# Nanobody design against an ABM domain-containing protein

The target was an ABM domain-containing protein from Glomerellales.

Target sequence: MGTDQIDLVAIITPKKGQTERFLSLFAACAAHAEKSEPGTLRYRIHRGKRDETSGAEELVVCETYENAAALQTHLAGAHVKAMVGEIEAGTLTENVKVIHVTPGAGYERARF

Starting nanobody (numbered sequentially along the chain): EVQLVESGGGLVQAGGSLRLSCVASGITRPRIVLAWYRQPPGNERDWVATILLGITVYADSVKGRFTVSRDNAKNTLYLQMNSLEPEDTATYYCWDFRSGIWGQGTLVTVSS

Modelled complex:
């Protein structure tokens, strides 16, 4: 029952013109995680609809790790280091917020 | 150039507490990811804790006893260590995710 599981939601505001680059860097992280990080159970990015008034665009990342060690393994990966490096340089994003989430309510329907 | 200097180590009896500090210099923007590692005598470095923006995660062996925090104004990462056990004896290092730079370490010895 994943009491050790870590669920994160990140809200990303890319700098103007940087959305596709962010998605590209994220995709490299996701490809590596899918192939080589069995403890990264969920790693998805969703594009918010562009705000018609401001032109602003938000990205929503949903991440699930088997435990804290799995999260640390993911963060130490070369692709994640590259993406985080661009974020820290201030060239890729206007803002990044990361939220540790736990189940509140609702359901997920199984598919066969 | 990024430099990290750890301090606060020393000799403490089991059950005691210590607070470690890691002061970073040579950085222009607050770091998104910083970590504590430790190297027990004769062993490899083990991950201890990571701070990712406002999210903290801990290795199972220290969870509930150690607390990581940061003061961005002072470029300082802290590790509050409580309920220390002899198995916590190690040299403690802070690690800058972006640069890959380690500090010189601060020795913690926990006597029984």
């Amino acid at each position: 029952m994943g009491t050790d599981q870590i669920d994160l939601v990140a809200i990303i505001t890319p700098k103007k013109g940087q959305t596709e680059r962010f998605l590209s860097l994220f995709a490299a992280c996701a490809a590596h995680a899918e192939k080589s990080e069995p403890g990264t159970l969920r790693y998805r990015i969703h594009r918010g609809k562009r705000d018609e008034t401001s032109g602003a665009e938000e990205l929503v990342v949903c991440e699930t790790y088997e435990n804290a060690a799995a999260l640390q393994t993911h963060l130490a990966g070369a692709h994640v280091k590259a993406m985080v490096g661009e974020i820290e340089a201030g060239t890729l994003t206007e803002n990044v917020k990361v939220i540790h989430v736990t189940p509140g309510a609702g359901y997920e329907r199984a598919r066969f | 150039e990024v430099q990290l200097v750890e301090s606060g180590g020393g000799l403490v009896q089991a059950g005691g507490s210590l607070r470690l500090s890691c002061v970073a210099s040579g950085i222009t923007r607050p770091r998104i990811v910083l970590a504590w590692y430790r190297q027990p005598p004769g062993n490899e470095r083990d991950w201890v804790a990571t701070i990712l923006l406002g999210i903290t995660v801990y290795a199972d062996s220290v969870k509930g006893r150690f607390t990581v925090s940061r003061d961005n104004a002072k470029n300082t990462l802290y590790l509050q260590m409580n309920s220390l056990e002899p198995e916590d004896t190690a040299t403690y290092y802070c690690w800058d995710f972006r640069s890959g730079i380690w500090g010189q370490g601060t020795l913690v010895t926990v006597s029984s």

All structures and binding outcomes here came from computational prediction, and none was measured.

## CDR1 and CDR2 at the target's strands and helices

Mutant 1 made the CDR2 change I55→V, which was predicted to be neutral. Binder I55 had rested on V98, I99 and H100 in a strand of the target. Valine gave up target I99 but met L8, so a smaller hydrophobic side chain seemed able to do the same job. The starting sequence remained the working design.

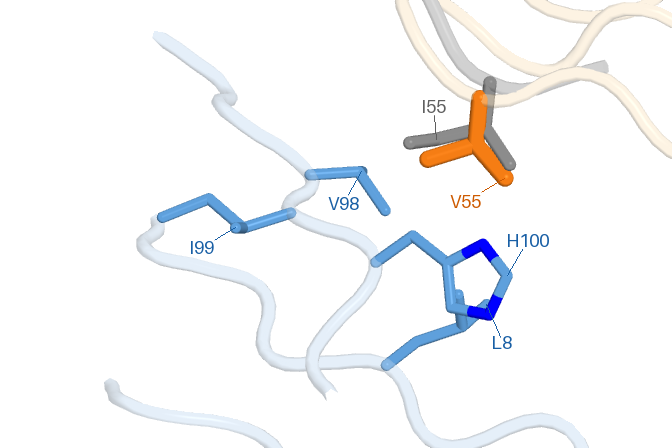
Binder I55→V beside target L8, V98, I99 and H100, with the old side chain in gray, the new one in orange and target residues in blue. The close-ups each come from a single predicted structure, whose polar contacts are dashed; some don't hold up in repeat predictions, and the text doesn't count them.

Mutant 2 carried I32→F in CDR1, and predicted affinity decreased. Binder I32 had lain against the target's helical V84, I87 and E88, with a backbone hydrogen bond to E88. Phenylalanine kept all of this and also reached target V96, so lost contacts did not explain the result. The ring may have been too bulky, and it was not kept.

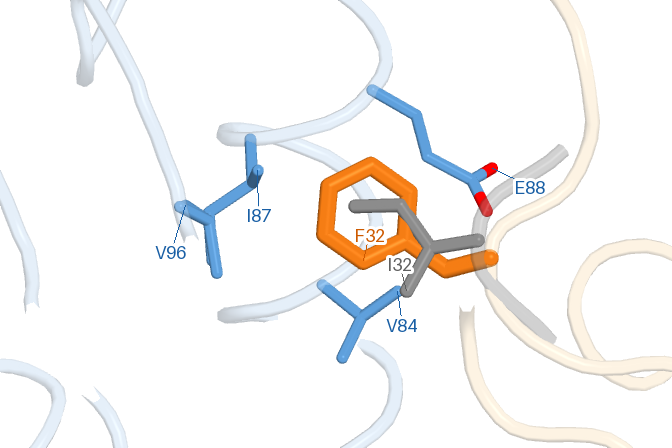
Binder I32→F with target V84, I87, E88 and V96.

Mutant 3 paired I32→R with R98→E in CDR3. Computed binding went down sharply, and the nanobody adopted a different pose. Both binder positions left the target's helix, where R98 had touched G85 and E88, and hydrogen-bonded to the backbone of target V98. Binder E98 also lay against target V96 and K97. A charge in the largely hydrophobic site of binder position 32 may have disfavored the original pose, but the changes were not separated. Both were dropped.

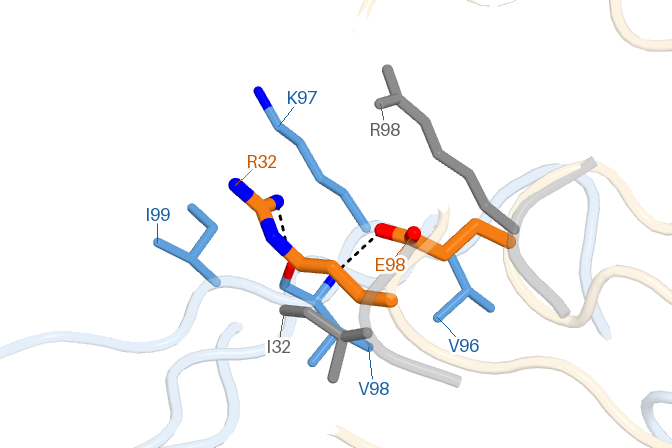
Binder R98→E and I32→R with target V96, K97, V98 and I99, with the old binder laid onto the new pose.

Mutant 4, with V33→I in CDR1 and I55→T, underperformed in silico and was set aside. Binder I33 added target V84 to the existing L75 contact, but T55 retained only target V98. The binder also lost R31's salt bridge to target E88, W47's hydrogen bond to target Q72 and R98's contact with target G85. Threonine's hydroxyl may have suited the hydrophobic strand surface poorly.

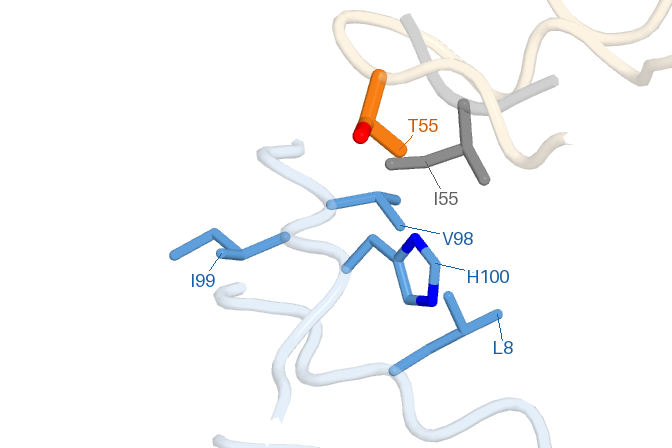
Binder I55→T with target L8, V98, I99 and H100.

## The helical face from target Q72 to E88

In mutant 5, I32→V and the CDR3 change G100→E were together predicted to be beneficial. Binder V32 let go of target I87 but held on to V84 and E88, including the backbone hydrogen bond. Binder G100 had made no lasting contact, whereas glutamate lay against target K81 and formed a salt bridge with it. That new contact was a plausible source of the gain, although this mutant alone could not show it. It became the working design.

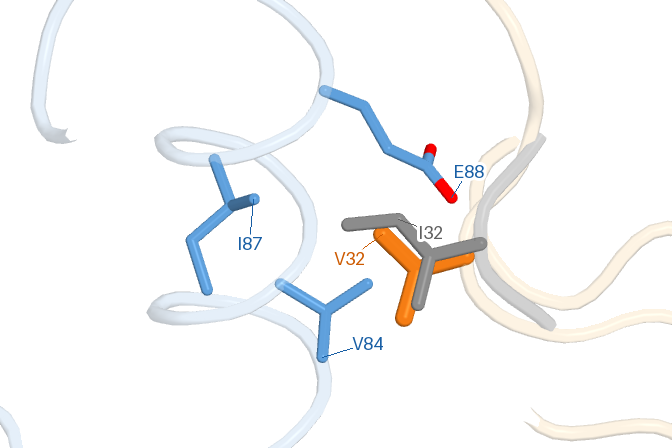
Binder I32→V with target V84, I87 and E88.

Mutant 6 combined R29→G in CDR1 with E100→W, a pair predicted to be tolerated. Binder R29 had touched target G90, while glycine only grazed E88. Tryptophan still leaned on target K81, without the salt bridge. Binder R31 lost its salt bridge too, and I55 and F97 lost target L8 and A76, respectively. Tryptophan's broad contact with the lysine may have compensated, and neither salt bridge appeared indispensable. The working design was unchanged.

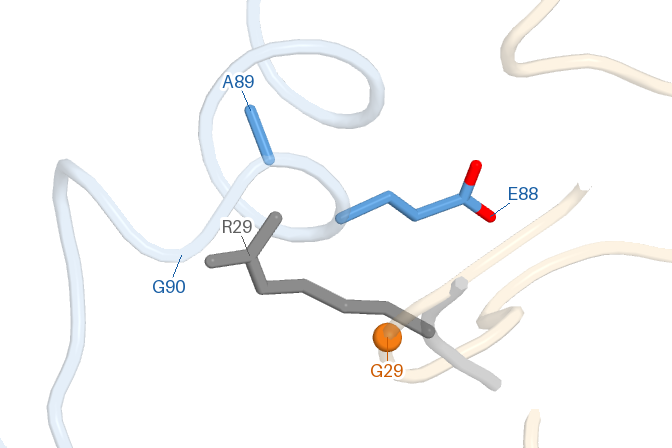
Binder R29→G with target E88, A89 and G90.

Mutant 7 made the CDR2 change T50→S, and computed binding went down. Both side chains hydrogen-bonded to target Q72, so the contacts offered no explanation. Threonine's methyl group may have helped to orient the hydroxyl or fill nearby space. T50 stayed.

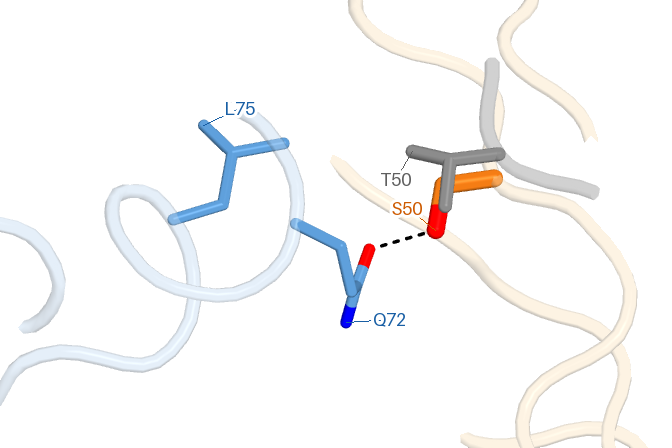
Binder T50→S with target Q72 and L75.

Mutant 8 introduced R31→G in CDR1 and L52→P in CDR2, which were predicted to be strongly deleterious. Glycine removed the side chain that had formed a salt bridge with target E88, while proline still touched target L75 as leucine had. Binder R29, V33 and F97 also lost target G90, L75 and A76, respectively. Glycine loosens a backbone and proline restricts it, so either could have reshaped its loop. Neither was carried forward.

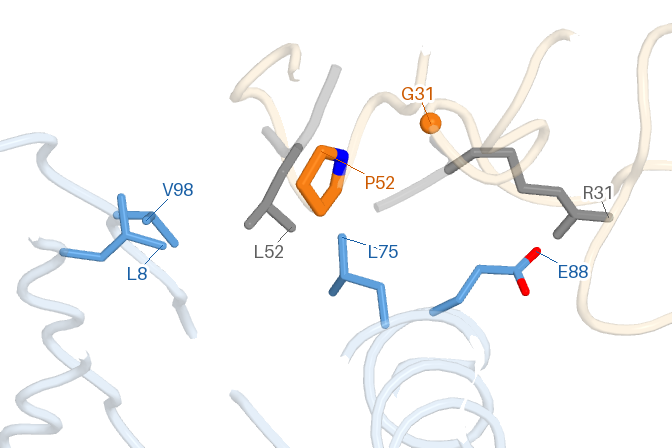
Binder L52→P and R31→G with target L8, L75, E88 and V98.

## CDR3 and CDR1 around target V84

With R98→V in mutant 9, predicted affinity increased. Binder R98 had lain against target G85 and E88 without forming a salt bridge. Valine kept those contacts and added target V84. A compact side chain probably fitted this stretch of helix, where glycine leaves the backbone exposed, better than a long, flexible arginine. This mutant became the working design.

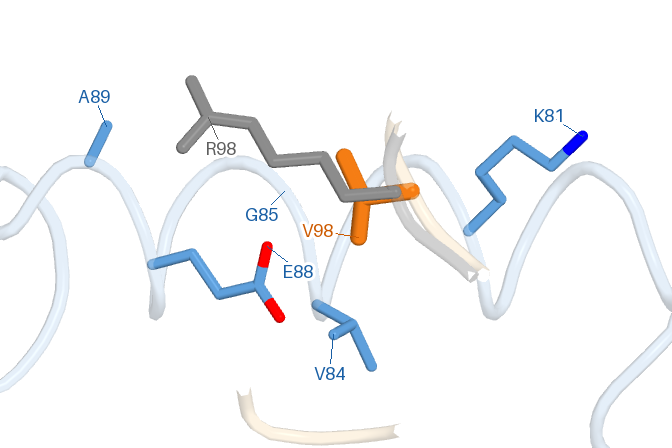
Binder R98→V with target K81, V84, G85, E88 and A89.

Mutant 10 restored the starting residue with V32→I, and computed binding was essentially unchanged. Isoleucine regained target I87 and kept V84 and E88, to no evident advantage. The two residues therefore looked interchangeable, which pointed to G100→E as the useful change in mutant 5. The working design kept V32.

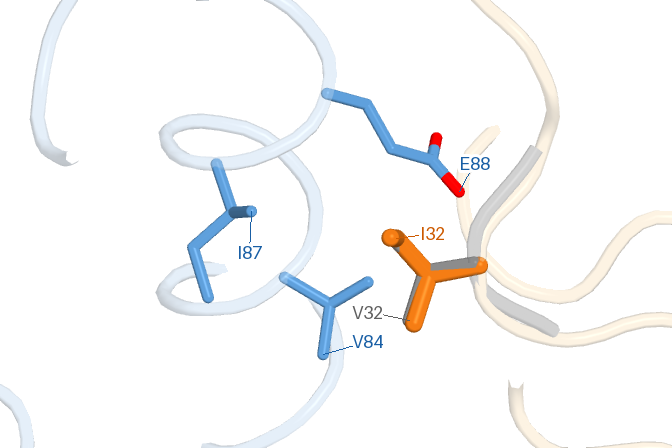
Binder V32→I with target V84, I87 and E88.

Mutant 11 carried V32→F and, in CDR2, Y58→F, and was predicted to be damaging. Binder position 58 only brushed target A68, with or without its hydroxyl. F32 extended to target I87 and V96, while its binder neighbor V33 lost target L75. Together with mutant 2, this suggested that a ring at position 32 crowded the site despite touching more of it. The pair was discarded.

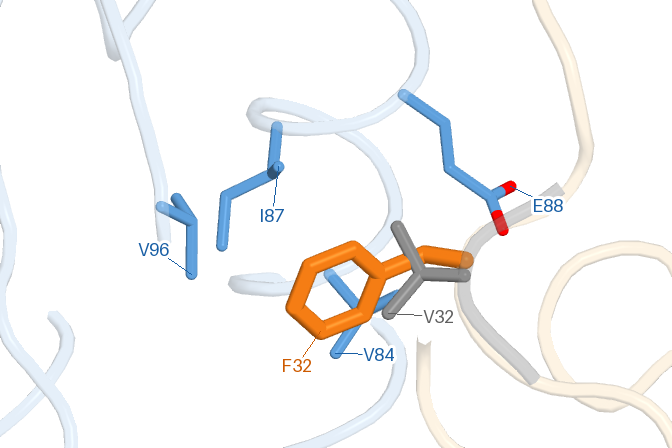
Binder V32→F with target V84, I87, E88 and V96.

Mutant 12 enlarged two binder residues, with L53→F in CDR2 and V98→I, and underperformed in silico. F53 added target I87 to leucine's contacts with target V96 and V98. Binder I98 kept target V84 and G85 but lost E88. Binder V32, V33 and I55 also came away from target V84, L75 and I99, respectively. Extra bulk at either position may have held the surfaces apart, and neither change was kept.

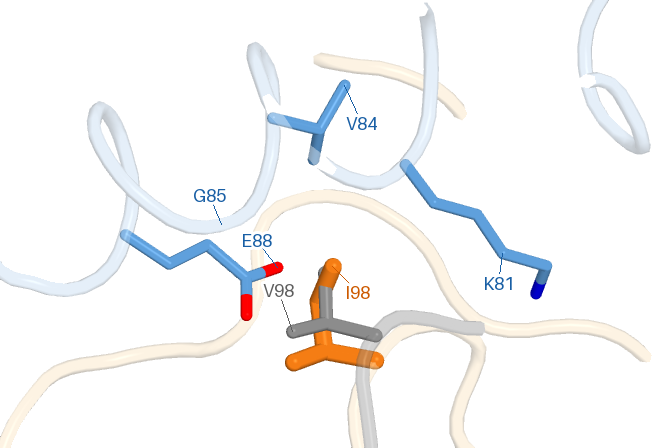
Binder V98→I with target K81, V84, G85 and E88.

## The CDR2 patch and the surroundings of target E88

For mutant 13, with L52→R and L53→I, predicted affinity decreased. Binder L52 had sat loosely by target L8 and L75, and arginine formed a salt bridge with target E63 instead. Binder I53 kept target V98 but lost V96. Binder I55 exchanged target V98 and I99 for I6, and framework Y37 lost its hydrogen bond to target Q72. The salt bridge apparently did not make up for the disturbed packing, so both leucines stayed.

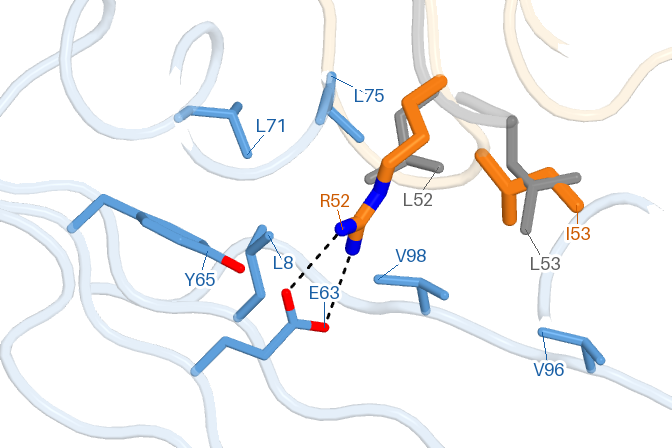
Binder L52→R and L53→I with target L8, E63, Y65, L71, L75, V96 and V98.

Mutant 14 made the CDR3 changes F97→L and V98→D, which were predicted to be neutral. Binder F97 had covered target L75 and A76, whereas leucine met V84. Binder D98 lost target V84 and brought a like charge close to E88, but it hydrogen-bonded to the backbone of target G85. Gains and losses may have cancelled out. The working design retained F97 and V98.

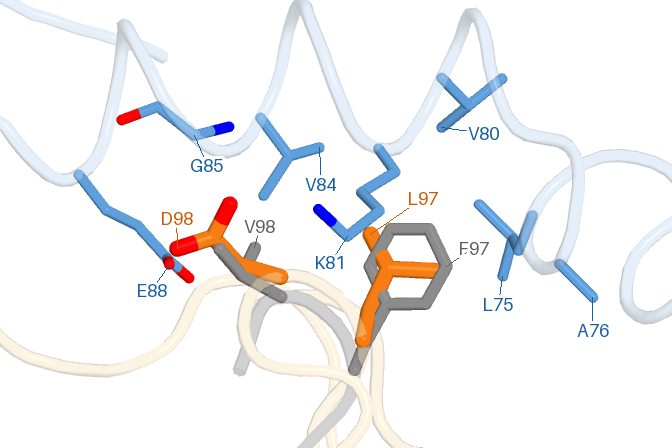
Binder F97→L and V98→D with target L75, A76, V80, K81, V84, G85 and E88.

Computed binding went down in mutant 15, which combined R29→P with L53→H. Proline abandoned arginine's contacts with target E88 and G90. Histidine still touched target V96 and V98, and binder V57 gained target I6. Since mutant 6 had tolerated the loss of R29, proline's rigidity or histidine's polarity against the valines seemed likelier causes than the missing arginine. Both changes were left behind.

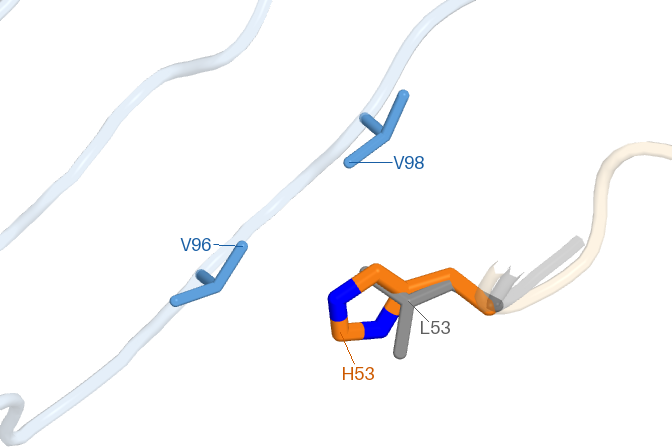
Binder L53→H with target V96 and V98.

Mutant 16 brought together R31→K and, in CDR2, G54→T, and was predicted to be advantageous. Lysine preserved the salt bridge to target E88 and also lay against that residue. Binder T54 made slight contact with target V98, where glycine had made no consistent contact. A closer fit at E88 or a less flexible CDR2 could have been responsible, but neither change was tested alone. Both entered the working design.

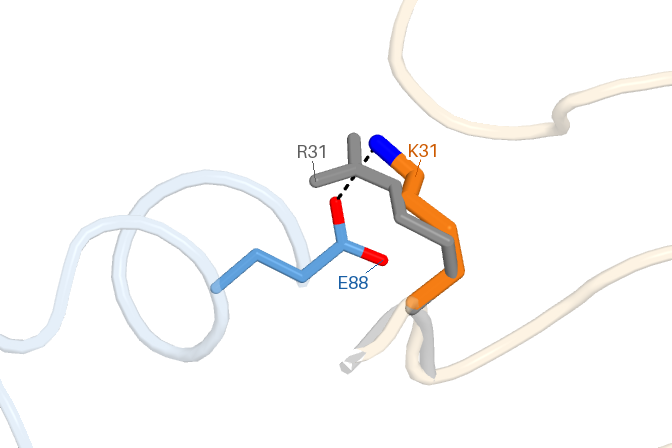
Binder R31→K with target E88.

Mutant 17 joined V33→I with I55→V, and predicted affinity held level. Binder I33 firmed up valine's faint contacts with target L75 and V84, and V55 matched isoleucine on target L8, V98, I99 and H100. Binder D60 came near the like charge of target D4, and binder V57 lost target A68. The tolerance of I33 here suggested that threonine had been the problem in mutant 4. The working design stayed as it was.

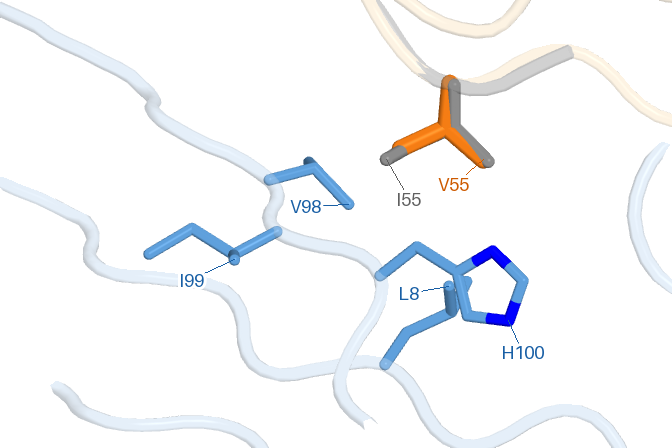
Binder I55→V with target L8, V98, I99 and H100.

## The complex and the target's preferences

The best design overall was mutant 16, which carried R31→K, I32→V, G54→T, R98→V and G100→E. It far outperformed the starting nanobody in silico, and its interface was predicted with confidence.

Final sequence: EVQLVESGGGLVQAGGSLRLSCVASGITRPKVVLAWYRQPPGNERDWVATILLTITVYADSVKGRFTVSRDNAKNTLYLQMNSLEPEDTATYYCWDFVSEIWGQGTLVTVSS

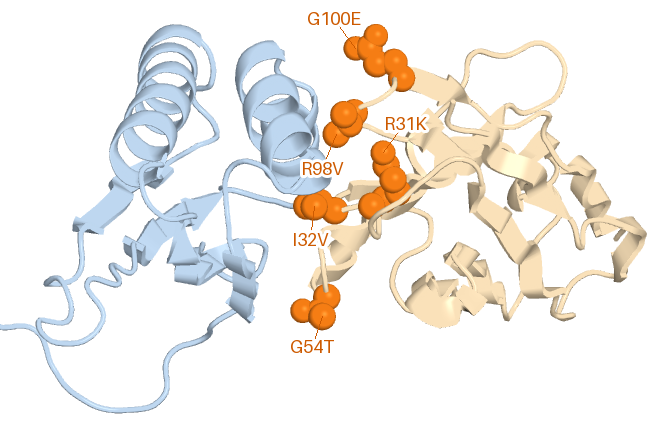
The whole final complex, with the target in pale blue, the binder in pale orange and the side chains that differ from the start as orange spheres.

On the target's helix from V84 to E88, the predictions favored compact hydrophobic side chains: valine or isoleucine at binder position 32, and valine over arginine at 98. On the strands, they favored aliphatic residues, with binder L53 against target V96 and V98, and isoleucine or valine at binder 55 against target L8 and V98 to H100. Target L75 was covered by binder L52 and F97, although leucine at 97 was tolerated alongside D98.

Polar contacts completed the modelled interface. Target Q72 formed hydrogen bonds with binder Y37, W47 and T50, and threonine was preferred to serine at 50. Target E88 paired with a basic residue at binder 31, lysine in the best design, which also had threonine at 54. Target K81 seemed to favor a side chain at binder 100 long enough to reach it, with glutamate forming a salt bridge and tryptophan a possible alternative.

The predictions argued most clearly against phenylalanine at binder 32 and serine at 50. With less certainty, because the changes came in pairs, they disfavored arginine at 32, proline or arginine at 52, rings or isoleucine at 53, threonine at 55, and proline at 29 or glycine at 31. Added contacts were not enough in themselves, and the predictions generally favored side chains that fitted without displacing their neighbors.